The nanobody covered a surface of ribosome-binding factor A from Gemella made up of exposed β-strands, their adjoining loops and nearby helices. Small hydrophobic and aromatic side chains lay there among charged and polar groups.

Target sequence: MSELRVNRLAEQIKKEITYVLATKVKNHDLGFVTVTEVALTGDYSQAKVFYTVLGGEREKEKTKEAFKKIKGFVKSEVAKKIKIRKFPELIFQYDTTAEYALHIESLIASVSKKENNEE

Starting nanobody: QLQLVESGGGLVQPGGSLRLSCAASGFSFELYHMAWVRQPHGKGLEYIATINFNGSKKYYSDSVKGRFTISRDNAKNTLYLQMNSLKPEDTAMYYCARLNDDGSISDEYKGQGTQVTVSS

Here is the predicted structure of the unmutated complex.
């Protein structure tokens, strides 16, 4: 029951962030971003926003830096629409699970990177 | 301070089962993707399974697919590995790990391990 409320709020946050990023952000370095999931803590203090962006490593880095600059604006805009006592801190993180779904062998190599390099 | 404490290892005969647990503390467990990895004696780390932050996506290495099941209980801050149809080649130290943002594992986000020995 409380899990259902957390999930519904997380989906609502996902929708509102997606809208704000698509319509209200003018930062060119953001790129073609898709919000994939929102993970919300049980106390509503933090919301981790998982995203993908079209392109390679250069685009991923530009988008990461863009999120640092726009984070406060996005939080402010979404908080206008979502009426809760204290709006969570937003944490933007690239969604690596999309890469796992496509390349399981790459996941194995990534997990072992440091250990294998020294052997 | 982040802590991951694995348990449930032991000695088991081939074909047997074990369930590993990993108690997590010092971070918001429900925000992180998690993994199980193992290290056979004298060998490198081998990836076993990953699970995303809410448990909706699970991935397995080919060596364990169909025999092992990863799961999590975010209310209890606990990660699990159900191991069925165990084989001698499953003998290893098993580690619970929190995945970095790039999907890698660093030593500071890996527990101390629990030994699993599959032997007649």
């Amino acid at each position: 029951m409380s899990e259902l409320r957390v999930n519904r709020l997380a989906e609502q946050i996902k929708k509102e962030i997606t809208y704000v990023l698509a319509t209200k952000v003018k930062n060119h370095d953001l790129g073609f971003v898709t919000v994939t999931e929102v993970a919300l803590t049980g106390d509503y203090s933090q919301a981790k926003v998982f995203y993908t962006v079209l392109g390679g490593e250069r685009e991923k880095e530009k988008t990461k830096e863009a999120f640092k600059k726009i984070k406060g604006f996005v939080k402010s805009e979404v908080a206008k629409k979502i009426k809760i006592r204290k709006f969570p801190e937003l944490i933007f993180q690239y969604d690596t699970t999309a890469e796992y779904a496509l390349h399981i062998e790459s996941l194995i190599a990534s997990v072992s990177k440091k250990e294998n390099n020294e052997e | 301070q982040l802590q991951l404490v694995e348990s449930g290892g032991g000695l088991v005969q081939p074909g047997g089962s074990l369930r590993l647990s990993c108690a997590a503390s010092g971070f918001s467990f429900e925000l992180y993707h998690m993994a199980w990895v193992r290290q056979p004696h004298g060998k490198g780390l081998e990836y076993i399974a990953t699970i995303n932050f809410n448990g909706s996506k699970k991935y397995y290495s080919d060596s364990v697919k169909g025999r092992f099941t990863i799961s999590r209980d975010n209310a209890k801050n606990t990660l699990y590995l159900q191991m069925n149809s165990l084989k001698p080649e499953d003998t290893a130290m098993y580690y619970c790990a929190r995945l970095n943002d790039d999907g890698s594992i660093s030593d500071e986000y890996k527990g101390q391990g629990t030994q699993v020995t599959v032997s007649s």

All structures and binding outcomes here were computer predictions, not measurements. Residues are numbered sequentially along each chain, without an antibody numbering scheme. Each design was made from, and compared with, the best one so far, called the parent.

At the start, binder Glu30 and Leu31 lay around target Thr41, and binder His33 and Phe53 met target Phe50. The binder's framework residues Tyr47 and Tyr59 rested on the target helix carrying Tyr100 and Ile104.

## Design 1: L31V, L99F

Predicted affinity fell with L31V and L99F. The shorter binder Val31 reached target Leu40 but lost Gln46 and a backbone hydrogen bond to Lys48, while binder Phe99 only grazed the target. The nanobody shifted, separating its Phe53 from target Phe50. Neither mutation could be blamed alone.

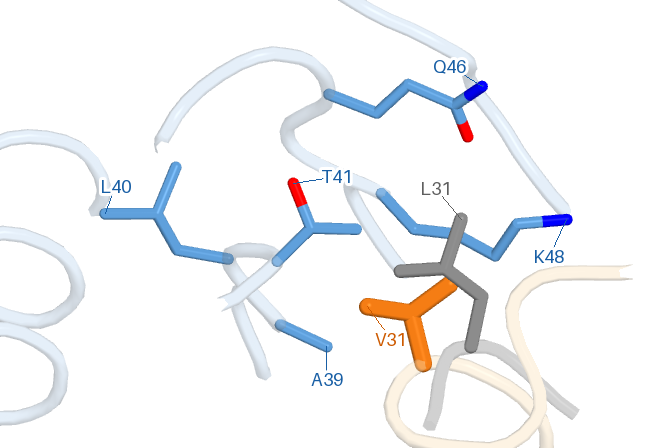
L31V beside target Ala39, Leu40, Gln46 and Lys48, with the old side chain gray, the new one orange and the target's residues blue. In every panel, a dashed line is a polar contact in that particular model; only those that persist from model to model count as bonds in the text.

## Design 2: H33W, S104T

H33W with S104T gave a predicted loss. Binder Trp33 kept the histidine's contact with target Phe50 but not with Thr97, and the nanobody moved, perhaps to accommodate the larger ring. Binder position 104 had little contact with the target as either serine or threonine.

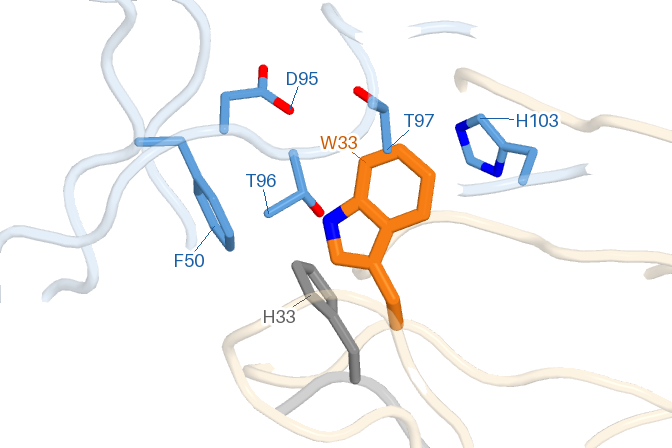
H33W near target Phe50, Asp95, Thr96 and Thr97.

## Design 3: Y32E, F53W

Y32E and F53W were predicted to boost binding, and this design became the parent. Binder Tyr32 had only brushed target Lys48, whereas the negatively charged Glu32 formed a salt bridge with it. Binder Phe53 had rested on target Glu37, Ala39 and Phe50. The tryptophan left Phe50, spread across target Val6, Ala10, Val38, Ala39 and Leu40, and hydrogen-bonded to Glu37. Its broad indole ring and NH donor plausibly suited this hydrophobic patch with an acidic edge, although the two mutations' contributions were not separated.

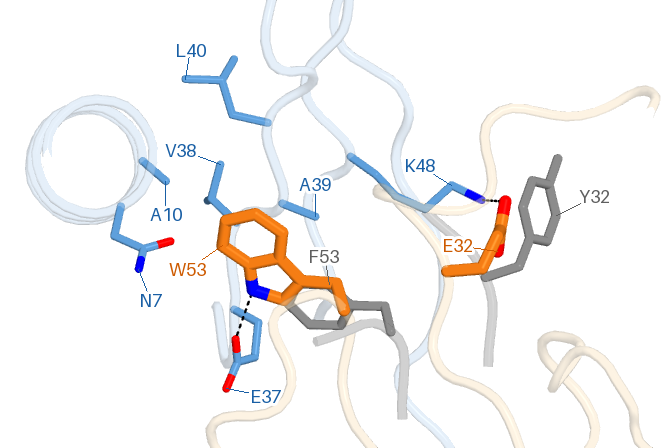
F53W and Y32E among target Ala10, Glu37, Val38, Ala39, Leu40 and Lys48.

## Design 4: E32Y, H33F, W53F

Combining E32Y, H33F and W53F caused a large predicted loss. No reliable complex was modelled, so new contacts could not be assessed. The mutations removed the charge paired with target Lys48 and the indole bonded to target Glu37, leaving the starting sequence with only H33F added.

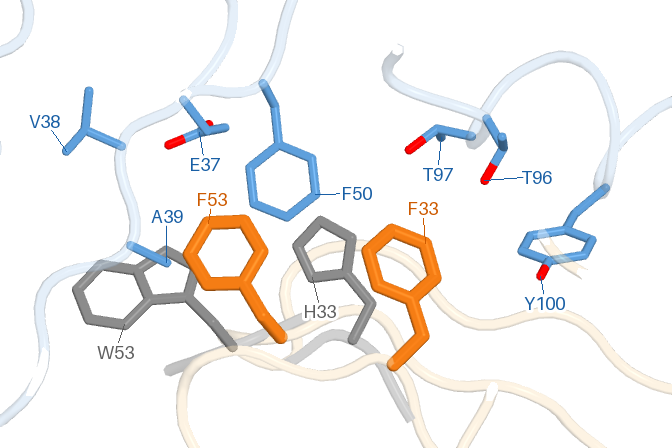
W53F and H33F with target Glu37, Ala39, Phe50 and Thr97.

## Design 5: E30L, H33W

With E30L and H33W, predicted affinity fell sharply, and the nanobody could not be placed with confidence. Leucine could not reproduce the hydrogen bond from binder Glu30 to the backbone of target Gly42. Binder Trp33, also present in design 2, may have fitted poorly beside target Phe50.

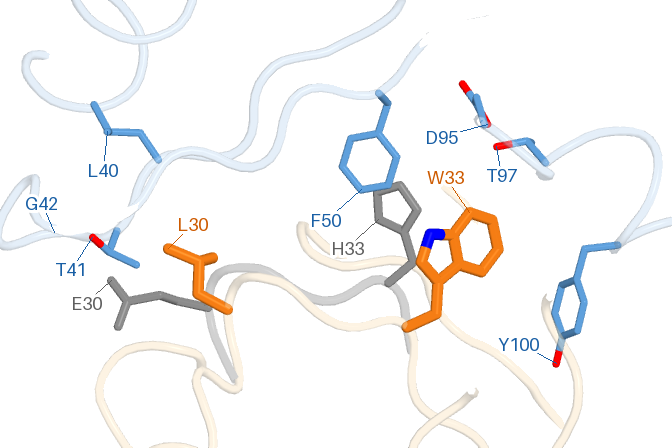
H33W and E30L alongside target Thr41, Gly42, Phe50 and Asp95.

## Design 6: T50H, W53I

The predicted effect of T50H and W53I was negative. Binder His50 added a hydrogen bond to the backbone of target Thr97, but binder Ile53 covered only target Glu37, Ala39 and Phe50. In the shifted complex, binder Glu30 also lost its bond to target Gly42. The new contacts apparently did not make up for these losses.

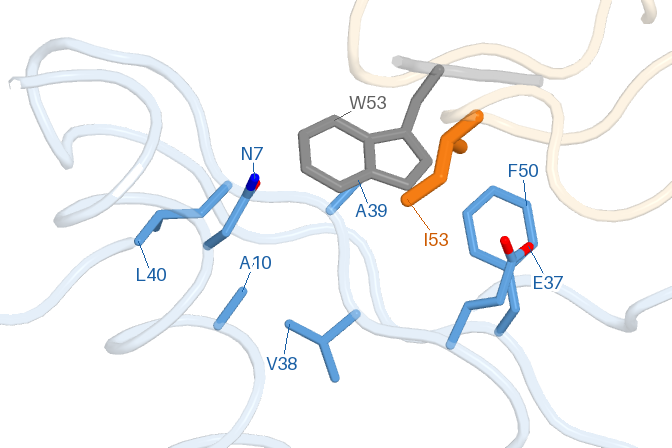
W53I against target Ala10, Glu37, Ala39, Leu40 and Phe50.

## Design 7: E32Y, K57S

E32Y and K57S were predicted to diminish binding greatly, and no dependable structure emerged. Each removed a salt bridge of the parent, one from binder Glu32 to target Lys48 and the other from binder Lys57 to target Glu37. Charge pairing therefore seemed to help position the nanobody on the strands.

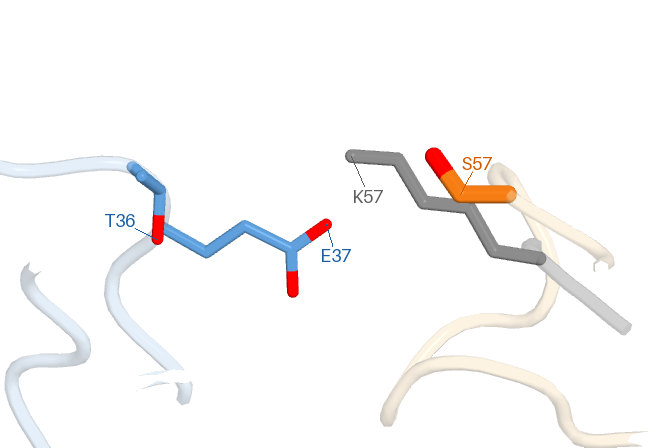
K57S next to target Thr36 and Glu37.

## Design 8: T50V, N54F

T50V and N54F lowered predicted affinity. Binder position 50 moved from target Tyr100 to Thr97. Binder Phe54 lay against target Glu3 and Asn7 but lacked the asparagine's hydrogen bond to Asn7, and a nonpolar ring may have been a poor match for these polar neighbours. The bond to target Gly42 was lost as the nanobody shifted.

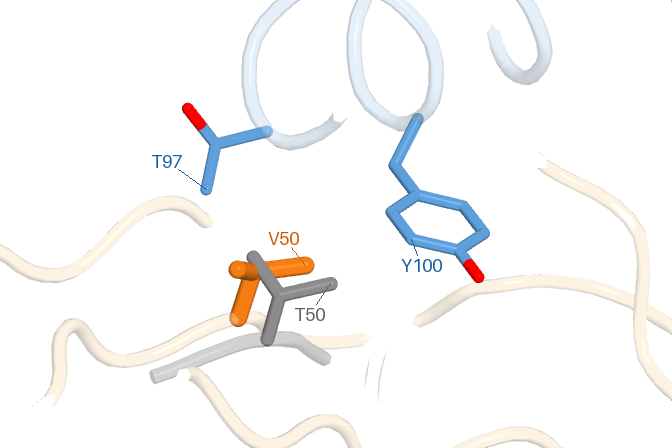
T50V with target Thr97 and Tyr100.

## Design 9: E30R, L31I, G103R

E30R, L31I and G103R left predicted affinity essentially unchanged, and the parent was retained. Binder Arg30 formed a salt bridge with target Glu3 and bonded to the backbone of Leu40 instead of Gly42, while binder Ile31 kept most of the leucine's contacts. Binder Arg103 paired with target Glu57 and Glu99, but approached the like-charged Lys60 and lost the glycine's backbone bond to target Tyr100. Gains and costs may have cancelled.

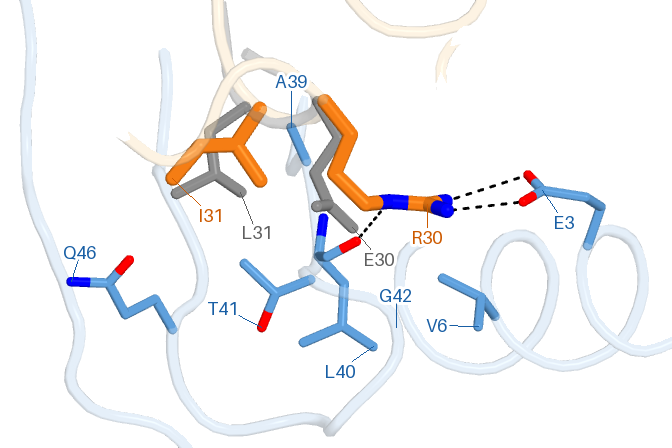
L31I and E30R near target Glu3, Leu40, Thr41 and Gly42.

## Design 10: H33R, G103E

Predicted affinity rose with H33R and G103E, and both were carried forward. Like the histidine, binder Arg33 lay against target Phe50, but it added salt bridges to Glu37 and Asp95 and a hydrogen bond to Tyr100. A long, positive side chain seemed well suited to this aromatic site flanked by acids. Binder Glu103 exchanged the glycine's backbone bond for contacts with target Thr96 and Leu107, and the nanobody shifted, so the gain could not be assigned to arginine alone.

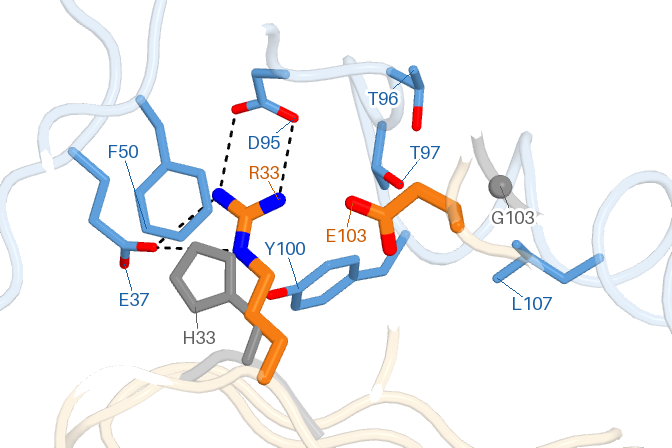
H33R and G103E among target Glu37, Phe50, Asp95, Thr96, Tyr100 and Leu107.

## Design 11: S28T, L99F

The predicted effect of S28T and L99F was about neutral, and neither was kept. Binder Thr28 lost the serine's hydrogen bond to target Gln46. Binder Phe99 settled against target Tyr100, whereas the leucine had had no stable partner, so one change may have offset the other.

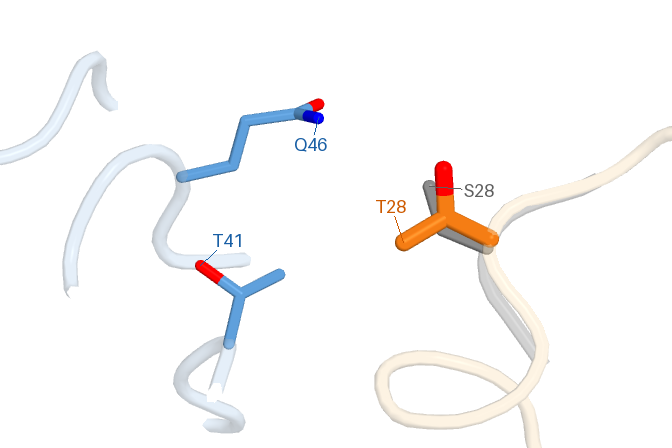
S28T beside target Thr41 and Gln46.

## Design 12: S28G, W53N

S28G with W53N produced a large predicted loss and left the binding geometry uncertain. Glycine lacked the hydroxyl that had bonded to target Gln46. Asparagine was probably too small and polar to replace binder Trp53 across target Val6, Ala10 and Leu40.

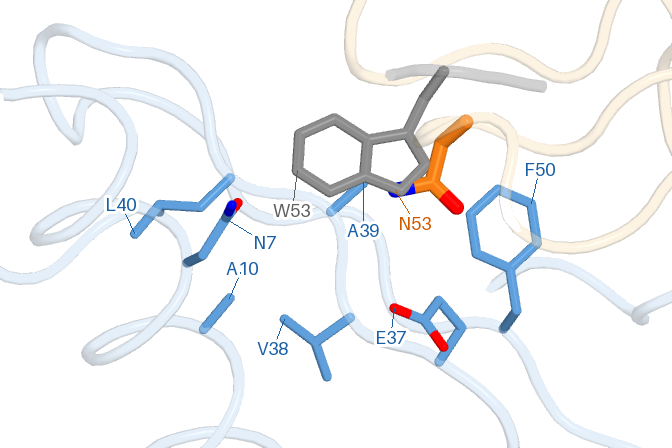
W53N with target Asn7, Ala10, Glu37, Val38 and Leu40.

## Design 13: E30Y, E103Y

E30Y and E103Y were predicted to diminish binding. Binder Tyr30 merely skimmed the target loop where glutamate had contacted Thr41 and bonded to Gly42. Binder Tyr103 met target Glu99 and His103 instead of Thr96 and Leu107. Losing the hold on the loop offered one possible explanation.

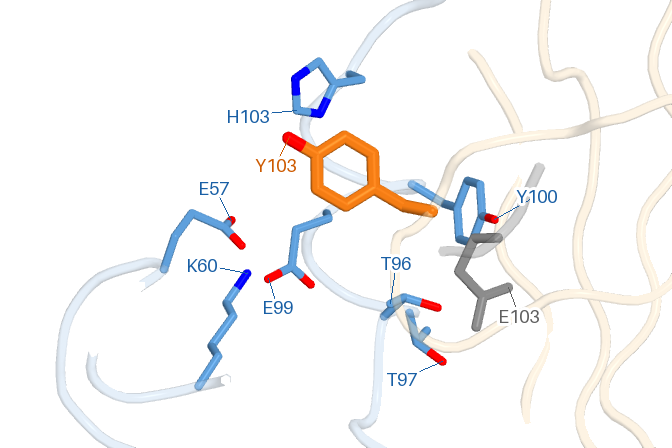
E103Y near target Thr96, Glu99, Tyr100 and His103.

## Design 14: R33F, W53F

After R33F and W53F, predicted affinity fell steeply. Binder Phe33 still touched target Phe50 and Asp95 but could form no salt bridges, and binder Phe53 no longer reached target Val6, Asn7, Ala10 or Leu40. Hydrogen bonds to target Asn7, Gly42 and Gln46 also disappeared as the nanobody moved. Plain aromatic rings apparently could not replace the combination of charge and reach.

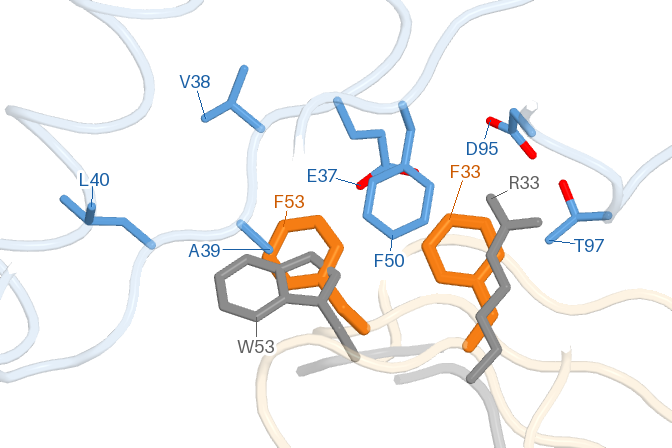
W53F and R33F against target Glu37, Ala39, Phe50 and Asp95.

## Design 15: N54S, Y59F, D107W

N54S, Y59F and D107W had a strongly negative predicted effect, with no trustworthy model of the complex. In the parent, binder Asn54 had bonded to target Asn7, binder Tyr59 had rested on target Tyr100, Ala101 and Ile104, and binder Asp107 had made no lasting contact. These contacts did not establish why the loss was so large.

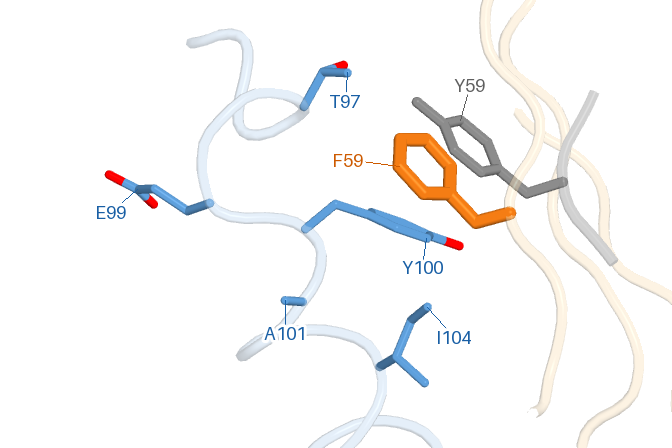
Y59F alongside target Tyr100, Ala101 and Ile104.

## Design 16: L31V, L99F, E103G

L31V, L99F and E103G gave a predicted gain and formed the new parent. Binder Val31 kept the leucine's contacts except target Gln46. Binder Phe99 engaged target Tyr100 with its ring and Gln93 through a backbone hydrogen bond, and the restored binder Gly103 made backbone bonds to target Thr96 and Tyr100. In the shifted complex, binder Arg33 lost its salt bridge to target Glu37 but bonded to Thr96, while binder Trp53 regained its bond to target Glu37.

L31V and L99F had given a predicted loss in design 1, where Gly103 was also present. Their effect therefore seemed to depend on the residues since acquired at binder positions 32, 33 and 53.

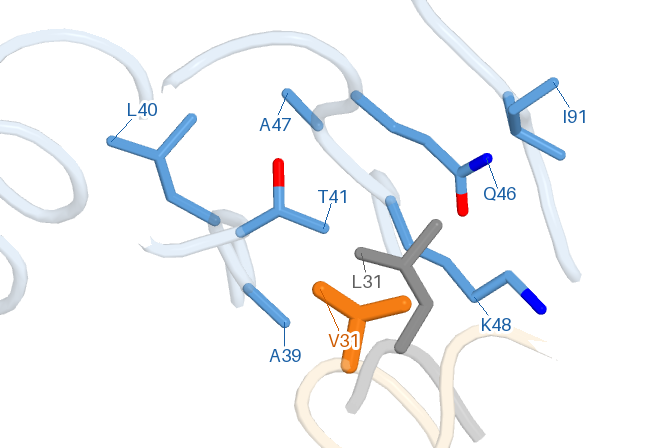
L31V among target Ala39, Leu40, Thr41, Gln46 and Lys48.

## Design 17: W53Y, K57N

Predicted affinity fell with W53Y and K57N. Binder Tyr53 retained only target Glu37 and Ala39, and hydrogen bonds elsewhere to target Asn7 and Thr96 were lost. Binder position 57 was marginal to the interface before and after, which made the smaller ring at position 53 the likelier cause.

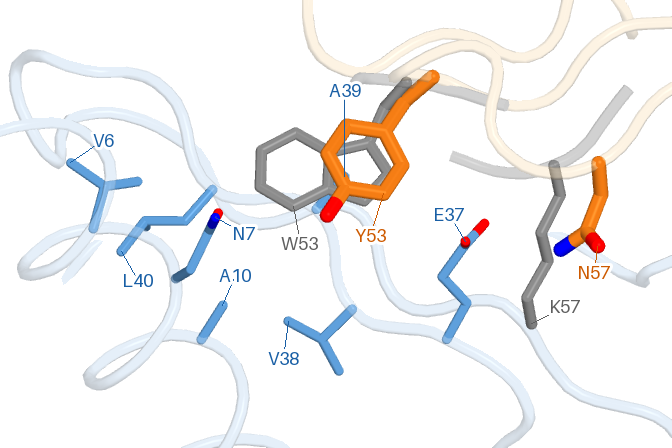
W53Y and K57N near target Val6, Asn7, Ala10, Glu37 and Ala39.

## Design 18: W53L, D101L

W53L and D101L led to a large predicted loss. Binder Leu53 touched target Glu37, Ala39 and Phe50 but lost the hydrogen bond to Glu37 and the reach to Val6, Asn7, Ala10 and Leu40. Binder Leu101 preserved the backbone pairing with target Tyr94, so the contacts pointed more toward the missing tryptophan.

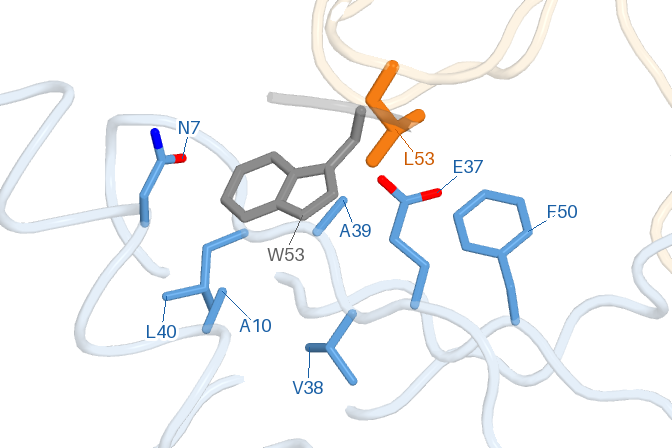
W53L with target Asn7, Ala10, Glu37, Ala39 and Phe50.

## What the predictions favored

Design 16 was the best overall, with a confidently modelled interface and a large predicted gain over the start. It carried L31V, Y32E, H33R, F53W and L99F.

Final nanobody: QLQLVESGGGLVQPGGSLRLSCAASGFSFEVERMAWVRQPHGKGLEYIATINWNGSKKYYSDSVKGRFTISRDNAKNTLYLQMNSLKPEDTAMYYCARFNDDGSISDEYKGQGTQVTVSS

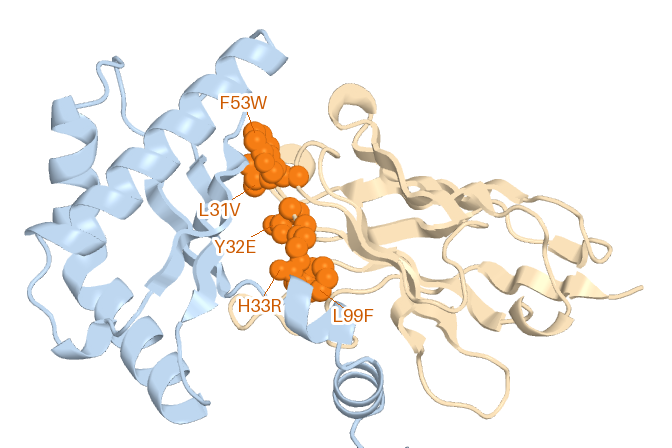
The final complex, with the target pale blue, the binder pale orange and side chains that differ from the start as orange spheres.

The predictions favored tryptophan at binder position 53, spanning the target's first helix and the strand from Glu37 to Leu40. Every design that replaced it lost predicted affinity, although each also carried another mutation. Complementary charges were favored nearby, with binder Glu32 facing target Lys48 and binder Arg33 lying over target Phe50 to reach Asp95.

Around this core, the preferred binder had a hydrogen-bonding side chain at position 30, an aliphatic one at 31, and Asn54 facing target Asn7. Binder Phe99 met target Tyr100, and the backbone of binder residues 99 to 101 and Gly103 bonded along the target from Gln93 to Tyr100.

The predictions argued against smaller residues at binder position 53, phenylalanine or tryptophan at 33, removal of the charge at 32, and bulky hydrophobic groups at 30 or 54. Extra salt bridges did not always bring a predicted gain, so each needed weighing against nearby like charges and lost hydrogen bonds.